Side-chain changes in a nanobody modelled against a Planctomycetota histidine kinase

A histidine on one of the target's helices lay at the heart of the site, within reach of several binder side chains. Around it were small alanines, hydrophobic leucines and methionines, and many glutamates. The target was a histidine kinase from a Planctomycetota bacterium, possibly a single domain of it, and the binder was a 112-residue nanobody. All structures and binding outcomes were computed rather than measured.

Target sequence: MKRQTDAHLEALKQELRVTINELNLLHHPVYPGDPKRIREMELMVAELRQAIGERRALLNAPAPSTPHPG

Starting nanobody sequence: EVQLVESGGGLVQAGGSLRLSCVASGIISRGSELAWYRQPPGNERDWVATIIGTRILYADSVKGRFTVSRDNAKNTLYLQMNSLEPEDTATYYCWDDSNYIWGQGTLVTVSS

The two are predicted to dock like this:
Amino acid sequence: MKRQTDAHLEALKQELRVTINELNLLHHPVYPGDPKRIREMELMVAELRQAIGERRALLNAPAPSTPHPG
Amino acid sequence: EVQLVESGGGLVQAGGSLRLSCVASGIISRGSELAWYRQPPGNERDWVATIIGTRILYADSVKGRFTVSRDNAKNTLYLQMNSLEPEDTATYYCWDDSNYIWGQGTLVTVSS
Repeated sequence: MKRQTDAHLEALKQELRVTINELNLLHHPVYPGDPKRIREMELMVAELRQAIGERRALLNAPAPSTPHPG
Repeated sequence: EVQLVESGGGLVQAGGSLRLSCVASGIISRGSELAWYRQPPGNERDWVATIIGTRILYADSVKGRFTVSRDNAKNTLYLQMNSLEPEDTATYYCWDDSNYIWGQGTLVTVSS
């Protein structure tokens, strides 16, 4: 069975991956990043995770405008 | 209770520009996600762009042509649409993910 690809969800997931990768680089043991930028990235990760969870819940809910088989 | 009202749609020639507005009534909570979707005639509603925190995400079909901005003091989300193509013809909707609400839509028609 194909799982439908949702462009919005995929964009959120990509942005989360980019943000986590950048956050990991800011925790460099020799050249650590600016603490303000680290805090901003941490907040962004939390917001993206919440948005991804909400989008997933929407996609798994019955769609009122989608025809039902049967 | 939050309501969204879109405006700024109209008829425009290909290559033209339009700016859409989405005015939200009520308080947008910290971390709110707002988005633009569009529904072409006879087709499903497609994601266009999302603003979340300080990040703006775009569908591939509009990247480089459309720009989203937000004025938090006015509770307004904007969609600047440049280099419009006939395929951009659709009813454009604003979406508030936190309150699970759609606006009523504003029609954009792009003629060749």

Residues were numbered sequentially along each chain, without an antibody numbering scheme. In the starting model, the target's histidine, H8, formed hydrogen bonds with binder E33, Y37 and T50, while binder W47 rested against target A7, H8 and A11. The binder's CDR2 loop supplied I52, R55 and L57, and its CDR3 loop lay near target E54 and L58. Both chains had an arginine at position 55. Each step changed the binder and was compared with the template, the best design up to that point.

Predicted binding by the E33Q variant resembled that of the template. Binder E33, in CDR1, had formed a hydrogen bond with target H8 but sat close to the like-charged target E54. Glutamine removed that charge, yet only grazed target H8, L12 and A51. Relief of repulsion may have been offset by loss of the hydrogen bond, and the change was not kept.

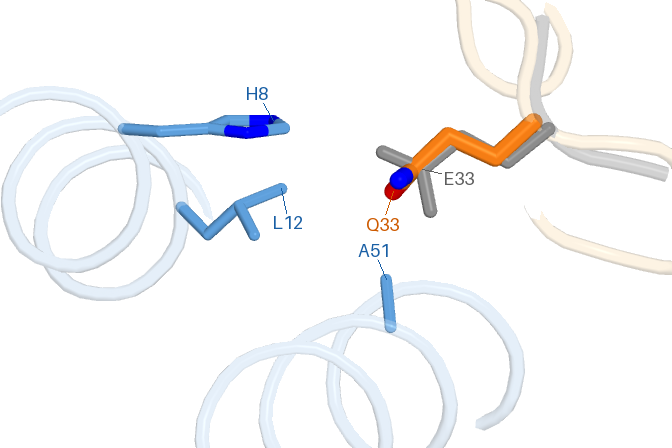
E33Q near target H8, L12 and A51, with the old side chain in gray, the new one in orange and target residues in blue. The close-ups each come from a single predicted structure, whose polar contacts are dashed; only those that persist from model to model count as bonds in the text.

The next step evaluated R55I, and this binder was predicted to bind about as strongly as the template. The CDR2 arginine had lain against target E15 and M44, with a salt bridge to E15 and a hydrogen bond to T19. Isoleucine gave up the polar bonds but kept the packing and extended it to target L48, which binder I52 left as the pose shifted. Hydrophobic contact apparently compensated for the lost bonds. The template was unchanged.

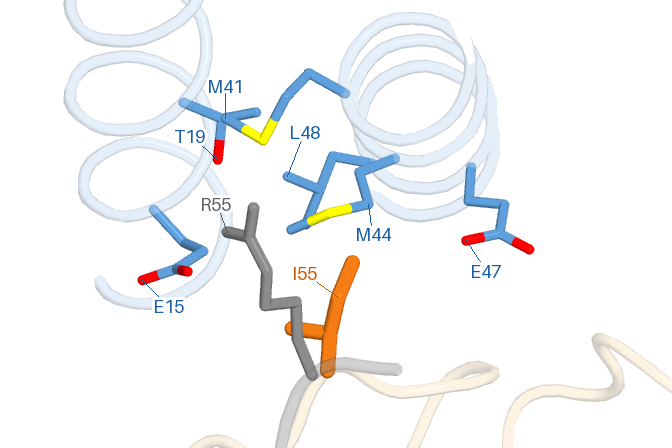
R55I with target E15, T19, M44 and L48.

The G53R/R55F/D97N variant's predicted engagement with the target faded sharply. Binder G53 had only brushed target E47, binder R55 had paired with target E15, and binder D97 had sat near the negative charge of target E54. The variant could not be placed reliably, so its contacts were unknown. Added bulk in CDR2 was a possible cause, but no single change could be blamed.

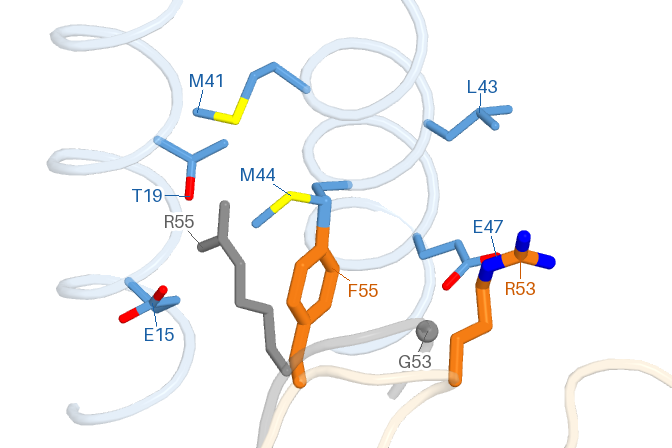
R55F and G53R with target E15, T19, M44 and E47.

When S98G was introduced, modelled binding stayed about the same. Neither serine nor glycine at this CDR3 position made a persistent contact with the target, so there was apparently little to gain or lose. The template kept its serine.

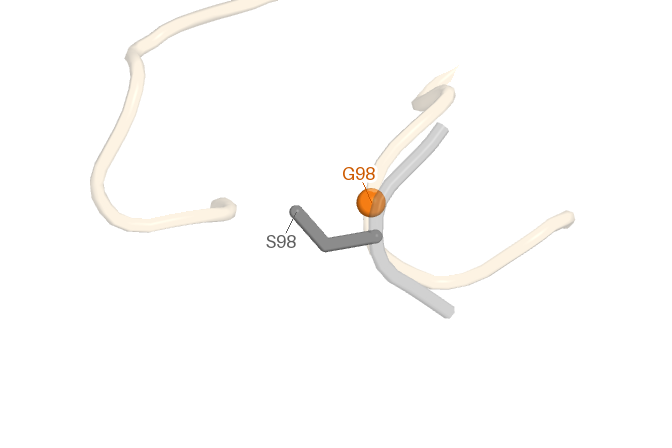
S98G, with no target residue close enough to be drawn.

Predicted binding by the L57T variant trailed far behind that of the template. Binder L57, in CDR2, had nestled against target A11, L12 and E15. Threonine is shorter and more polar and probably could not cover this patch. The modelling found no dependable arrangement for the complex.

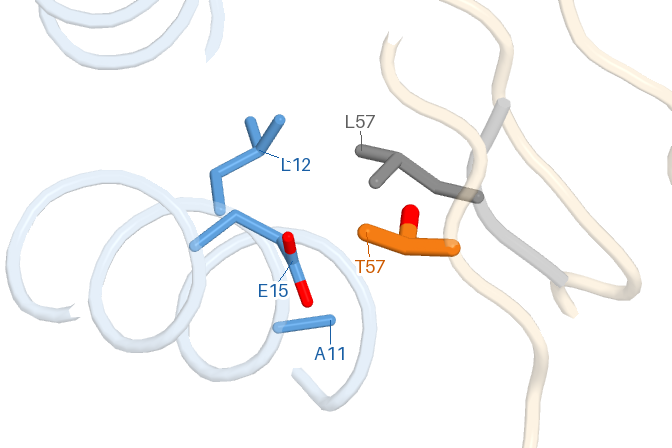
L57T with target A11, L12 and E15.

With R55V, the binder was predicted to bind more weakly than the template, and its position on the target became uncertain. Valine, like isoleucine, could not reproduce the arginine's bonds to target E15 and T19. Being a carbon smaller than isoleucine, it may also have lacked the reach to compensate by packing against target M44 and L48.

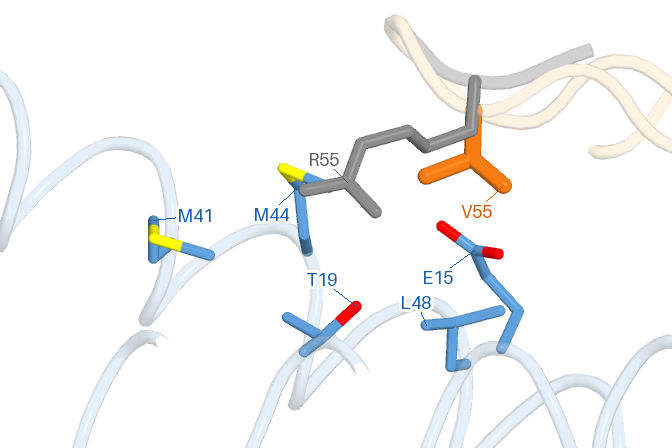
R55V with target E15, T19, M44 and L48.

The L57V variant's computed engagement with the target fell steeply, and no reliable pose emerged. Valine preserved the hydrophobic character of leucine but shared the short, beta-branched shape of threonine. The two results together suggested that reaching target A11, L12 and E15 depended on length and shape as well as hydrophobicity.

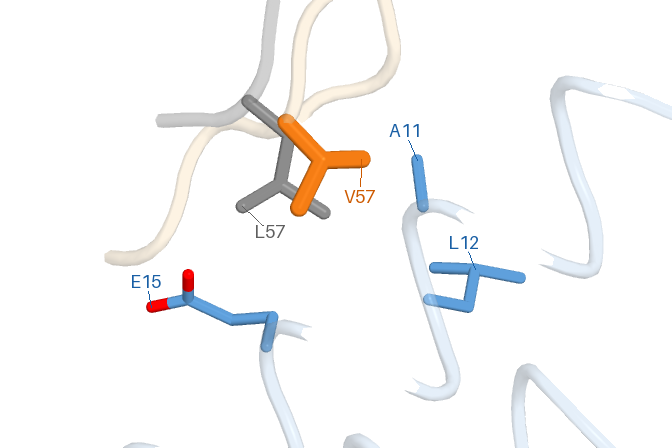
L57V with target A11, L12 and E15.

On introduction of I52L/G53R/T54S, predicted binding weakened. In the template, binder I52 had rested on target E47 and L48, while binder G53 and T54 had only skimmed target E47 and M44, respectively. The variant had no trustworthy placement. An arginine might have been expected to suit E47, but G53R had now appeared in two weaker combinations, neither of which isolated its effect.

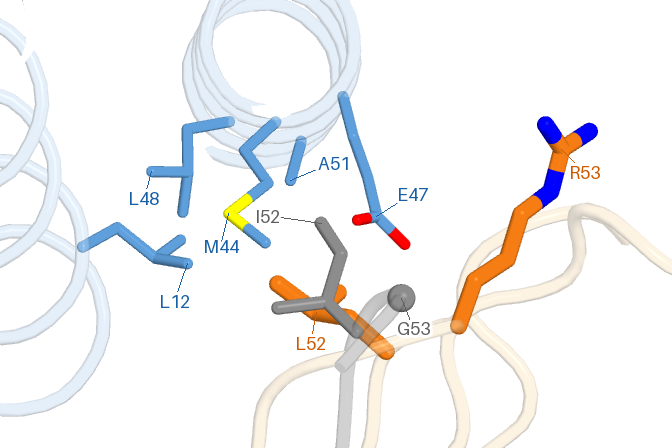
I52L and G53R with target M44, E47, L48 and A51.

Predicted binding by the E33Q/D97E/Y100R variant surpassed that of the template. The pose shifted, and binder Q33 now formed hydrogen bonds with target H8 and the backbone of A51, against which it also packed. Binder D97 had sat near target E54, whereas the longer E97 lay against target R55 and L58, making a salt bridge to that arginine and a hydrogen bond to its backbone. Binder R100 packed against target L58 as the tyrosine had. Elsewhere, binder S98 gained a hydrogen bond to target E54, and binder I52 exchanged target L48 for A51.

Better charge matching around target E54 and R55 was a plausible explanation. E33Q alone had been neutral, however, and the other changes were not tested singly, so the gain belonged to the combination. This variant became the template.

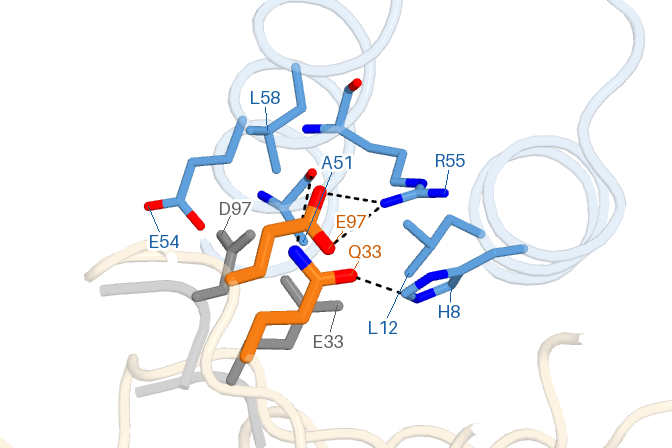
E33Q and D97E with target H8, A51, E54, R55 and L58.

The following step evaluated R30K/L57G/S98G, which was predicted to bind far more weakly than the template and could not be positioned with confidence. Binder R30, in CDR1, had formed a salt bridge with target E47, and binder S98 a hydrogen bond with target E54. Lysine conserved the charge at position 30, but glycine at 57 left no side chain to cover target A11, L12 and E15. The earlier changes at 57 made L57G the leading suspect, though it was not isolated.

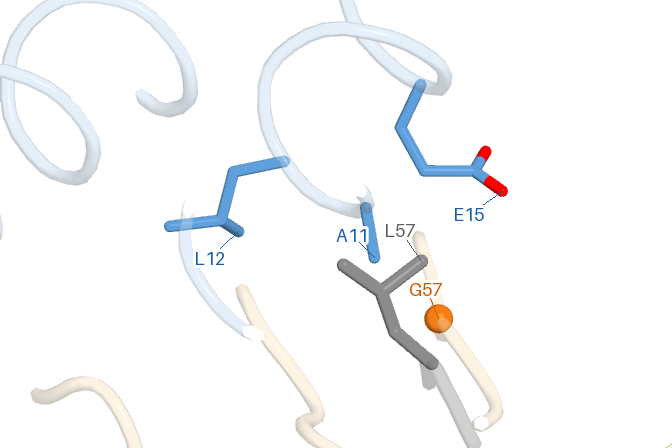
L57G with target A11, L12 and E15.

The I52V variant's predicted engagement with the target intensified. Binder I52 had lain against target E47 and A51, and the smaller valine kept only the contact with E47. The contacts did not explain the gain, although a slightly smaller side chain may have let the loop settle more easily. The change was carried into the template.

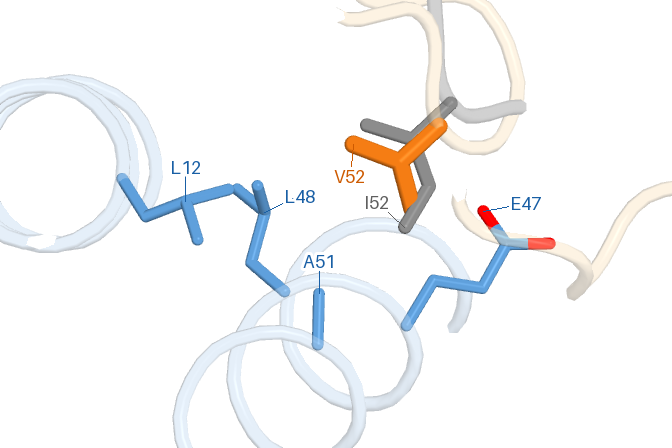
I52V with target L12, E47, L48 and A51.

When R30L was introduced, computed binding stayed about the same. Binder R30 had stretched along target L43 and E47 and formed a salt bridge with E47, whereas leucine made no lasting contact. This suggested that the arginine contributed little on balance, perhaps because water competes with exposed salt bridges. The template retained R30.

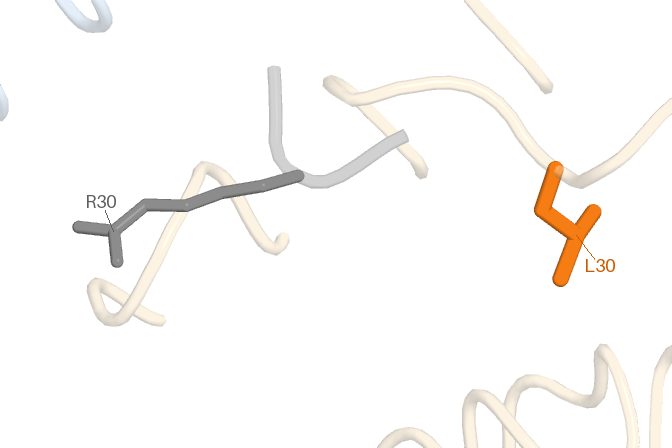
R30L, with the old binder laid onto the new pose and no target residue close enough to be drawn.

Predicted binding by the V52G/R55Y/L57Q variant fell far below that of the template. Binder G52 hardly reached target E47, on which the valine had rested. Binder R55 had made salt bridges with target E15 and E22 and a hydrogen bond with T19, while tyrosine instead packed against target L12, E47, L48 and A51. Binder Q57 still met target A11 and E15 and formed a hydrogen bond with E15, but lost L12.

The pose shifted, bringing the backbone of binder G53 and T54 into hydrogen bonds with target E47, and T54 against target M44. Meanwhile, binder R30 lost target E47 and binder Q33 lost its bond to target H8. The new contacts evidently did not make up for those displaced.

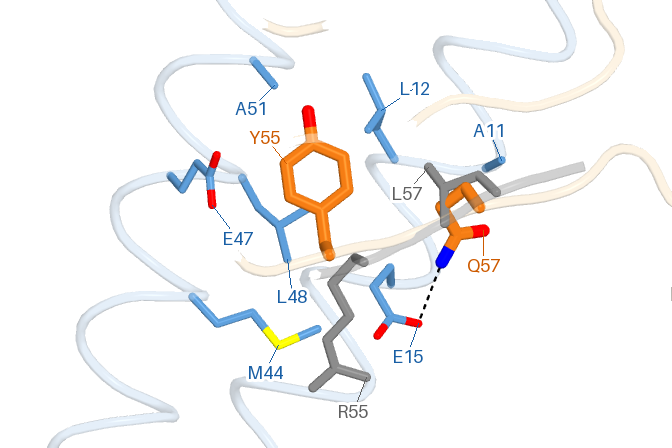
R55Y and L57Q with target A11, L12, E15, E47, L48 and A51.

With T50N/E97D/S98N, the binder was predicted to bind much more weakly than the template, and its placement was unresolved. Binder T50 had both packed against target H8 and formed a hydrogen bond with it. Binder E97 had paired with target R55, and binder S98 with target E54. The replacements were all polar but differed in length or shape, so any of these interactions might have been disrupted.

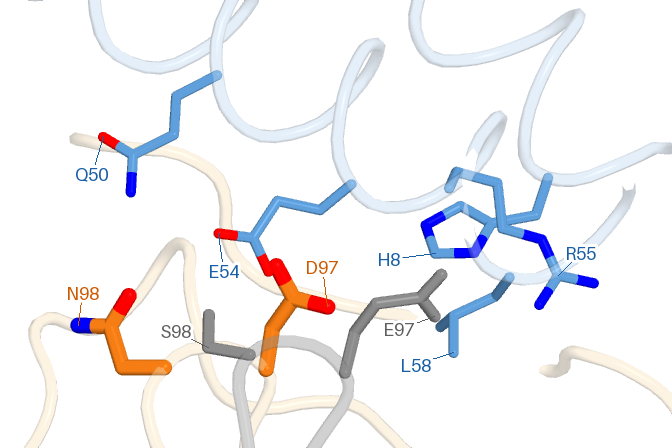
E97D and S98N with target H8, E54, R55 and L58.

The A35N/E97V/S98R variant's modelled engagement with the target faded. Binder N35, like the alanine, only grazed target H8. Binder V97 packed against target E54 and L58 but could not form the salt bridge with target R55. Binder R98 merely brushed target Q50 and E54, without the serine's hydrogen bond. Binder V52 gained packing against target M44 and L48, but binder Q33 lost its hydrogen bonds to target H8, E54 and the A51 backbone. The combination seemed to trade polar bonds for less useful packing.

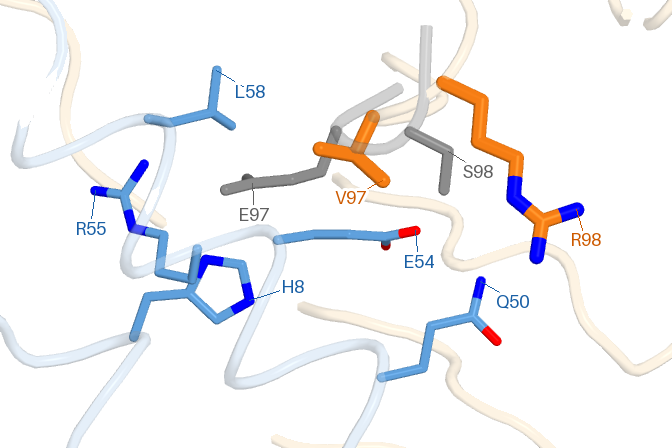
E97V and S98R with target Q50, E54, R55 and L58.

When S98G was introduced into the current template, predicted binding improved. Glycine gave up the serine's hydrogen bond to target E54 and scarcely touched that residue, while binder R30 gained a salt bridge with target E40. A more flexible CDR3 may have eased the fit, although the contacts did not establish this. The same change had been neutral in the starting design, so its value appeared to depend on the surrounding residues. It was adopted into the template.

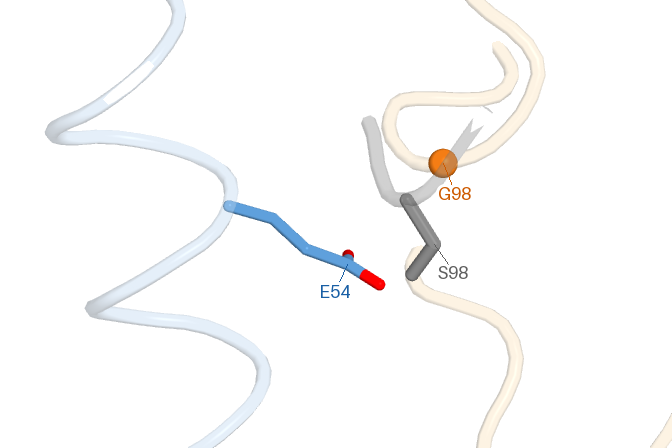
S98G with target E54.

Predicted binding by the S29G/S32P/L34M variant trailed that of the template by a wide margin. None of the original CDR1 residues had touched the target consistently, and among the replacements only P32 came close, grazing target Q50 and E54. Binder R30 nevertheless lost its salt bridge with target E40 and its packing against target L43 and E47. Because R30L had been tolerated, a broader distortion of the loop, perhaps from glycine or proline, seemed likelier than the loss of those contacts alone. The changes were discarded.

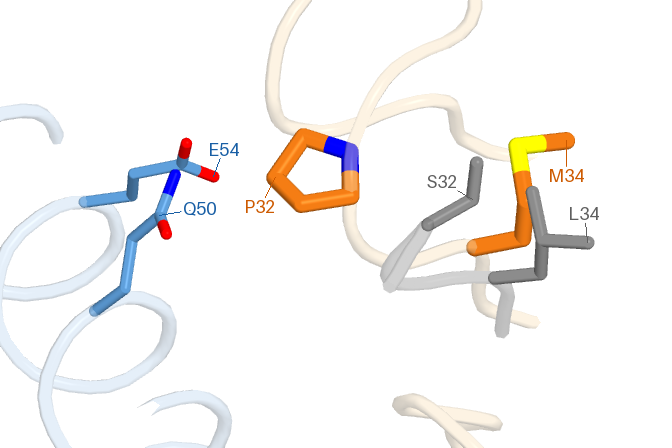
S32P and L34M with target Q50 and E54.

The best design overall carried E33Q/I52V/D97E/S98G/Y100R. It was predicted to bind far better than the starting nanobody, although its modelled interface was only moderately confident.

Final nanobody sequence: EVQLVESGGGLVQAGGSLRLSCVASGIISRGSQLAWYRQPPGNERDWVATIVGTRILYADSVKGRFTVSRDNAKNTLYLQMNSLEPEDTATYYCWDEGNRIWGQGTLVTVSS

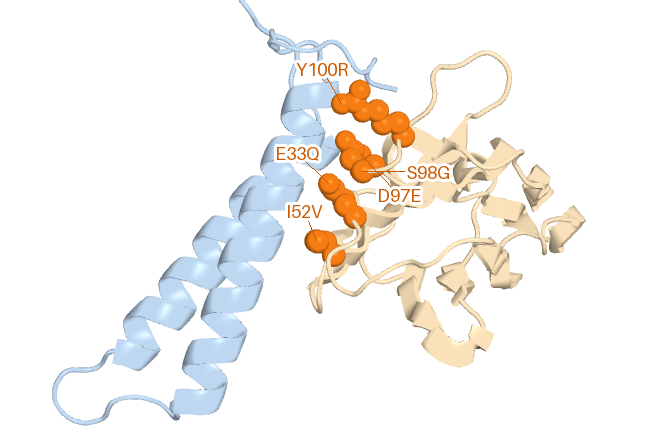
The whole final complex, with the target in pale blue, the binder in pale orange and the side chains that differ from the start as orange spheres.

The predictions favored a binder that surrounded target H8 with hydrogen-bonding partners, here Q33, Y37 and T50, with W47 packed alongside, although Y37 and W47 were never varied. The clearest preference was for leucine at binder position 57, covering target A11, L12 and E15. At binder position 55, arginine suited target E15, T19 and E22, and isoleucine offered a comparable hydrophobic alternative in the starting design. Valine was preferred to isoleucine at binder position 52, against target E47. Near target E54, R55 and L58, the favored binder combined a neutral Q33, an E97 long enough to reach the target arginine, and R100, with glycine at 98 helping in that setting. Binder R30 paired with target E40 and E47 but appeared replaceable.

The predictions disfavored shorter side chains at binder position 57 and valine at 55. On the weaker evidence of combined changes, they also argued against arginine at 53, aromatic residues at 55, reshaping CDR1, and losing the bonds to target H8 and R55.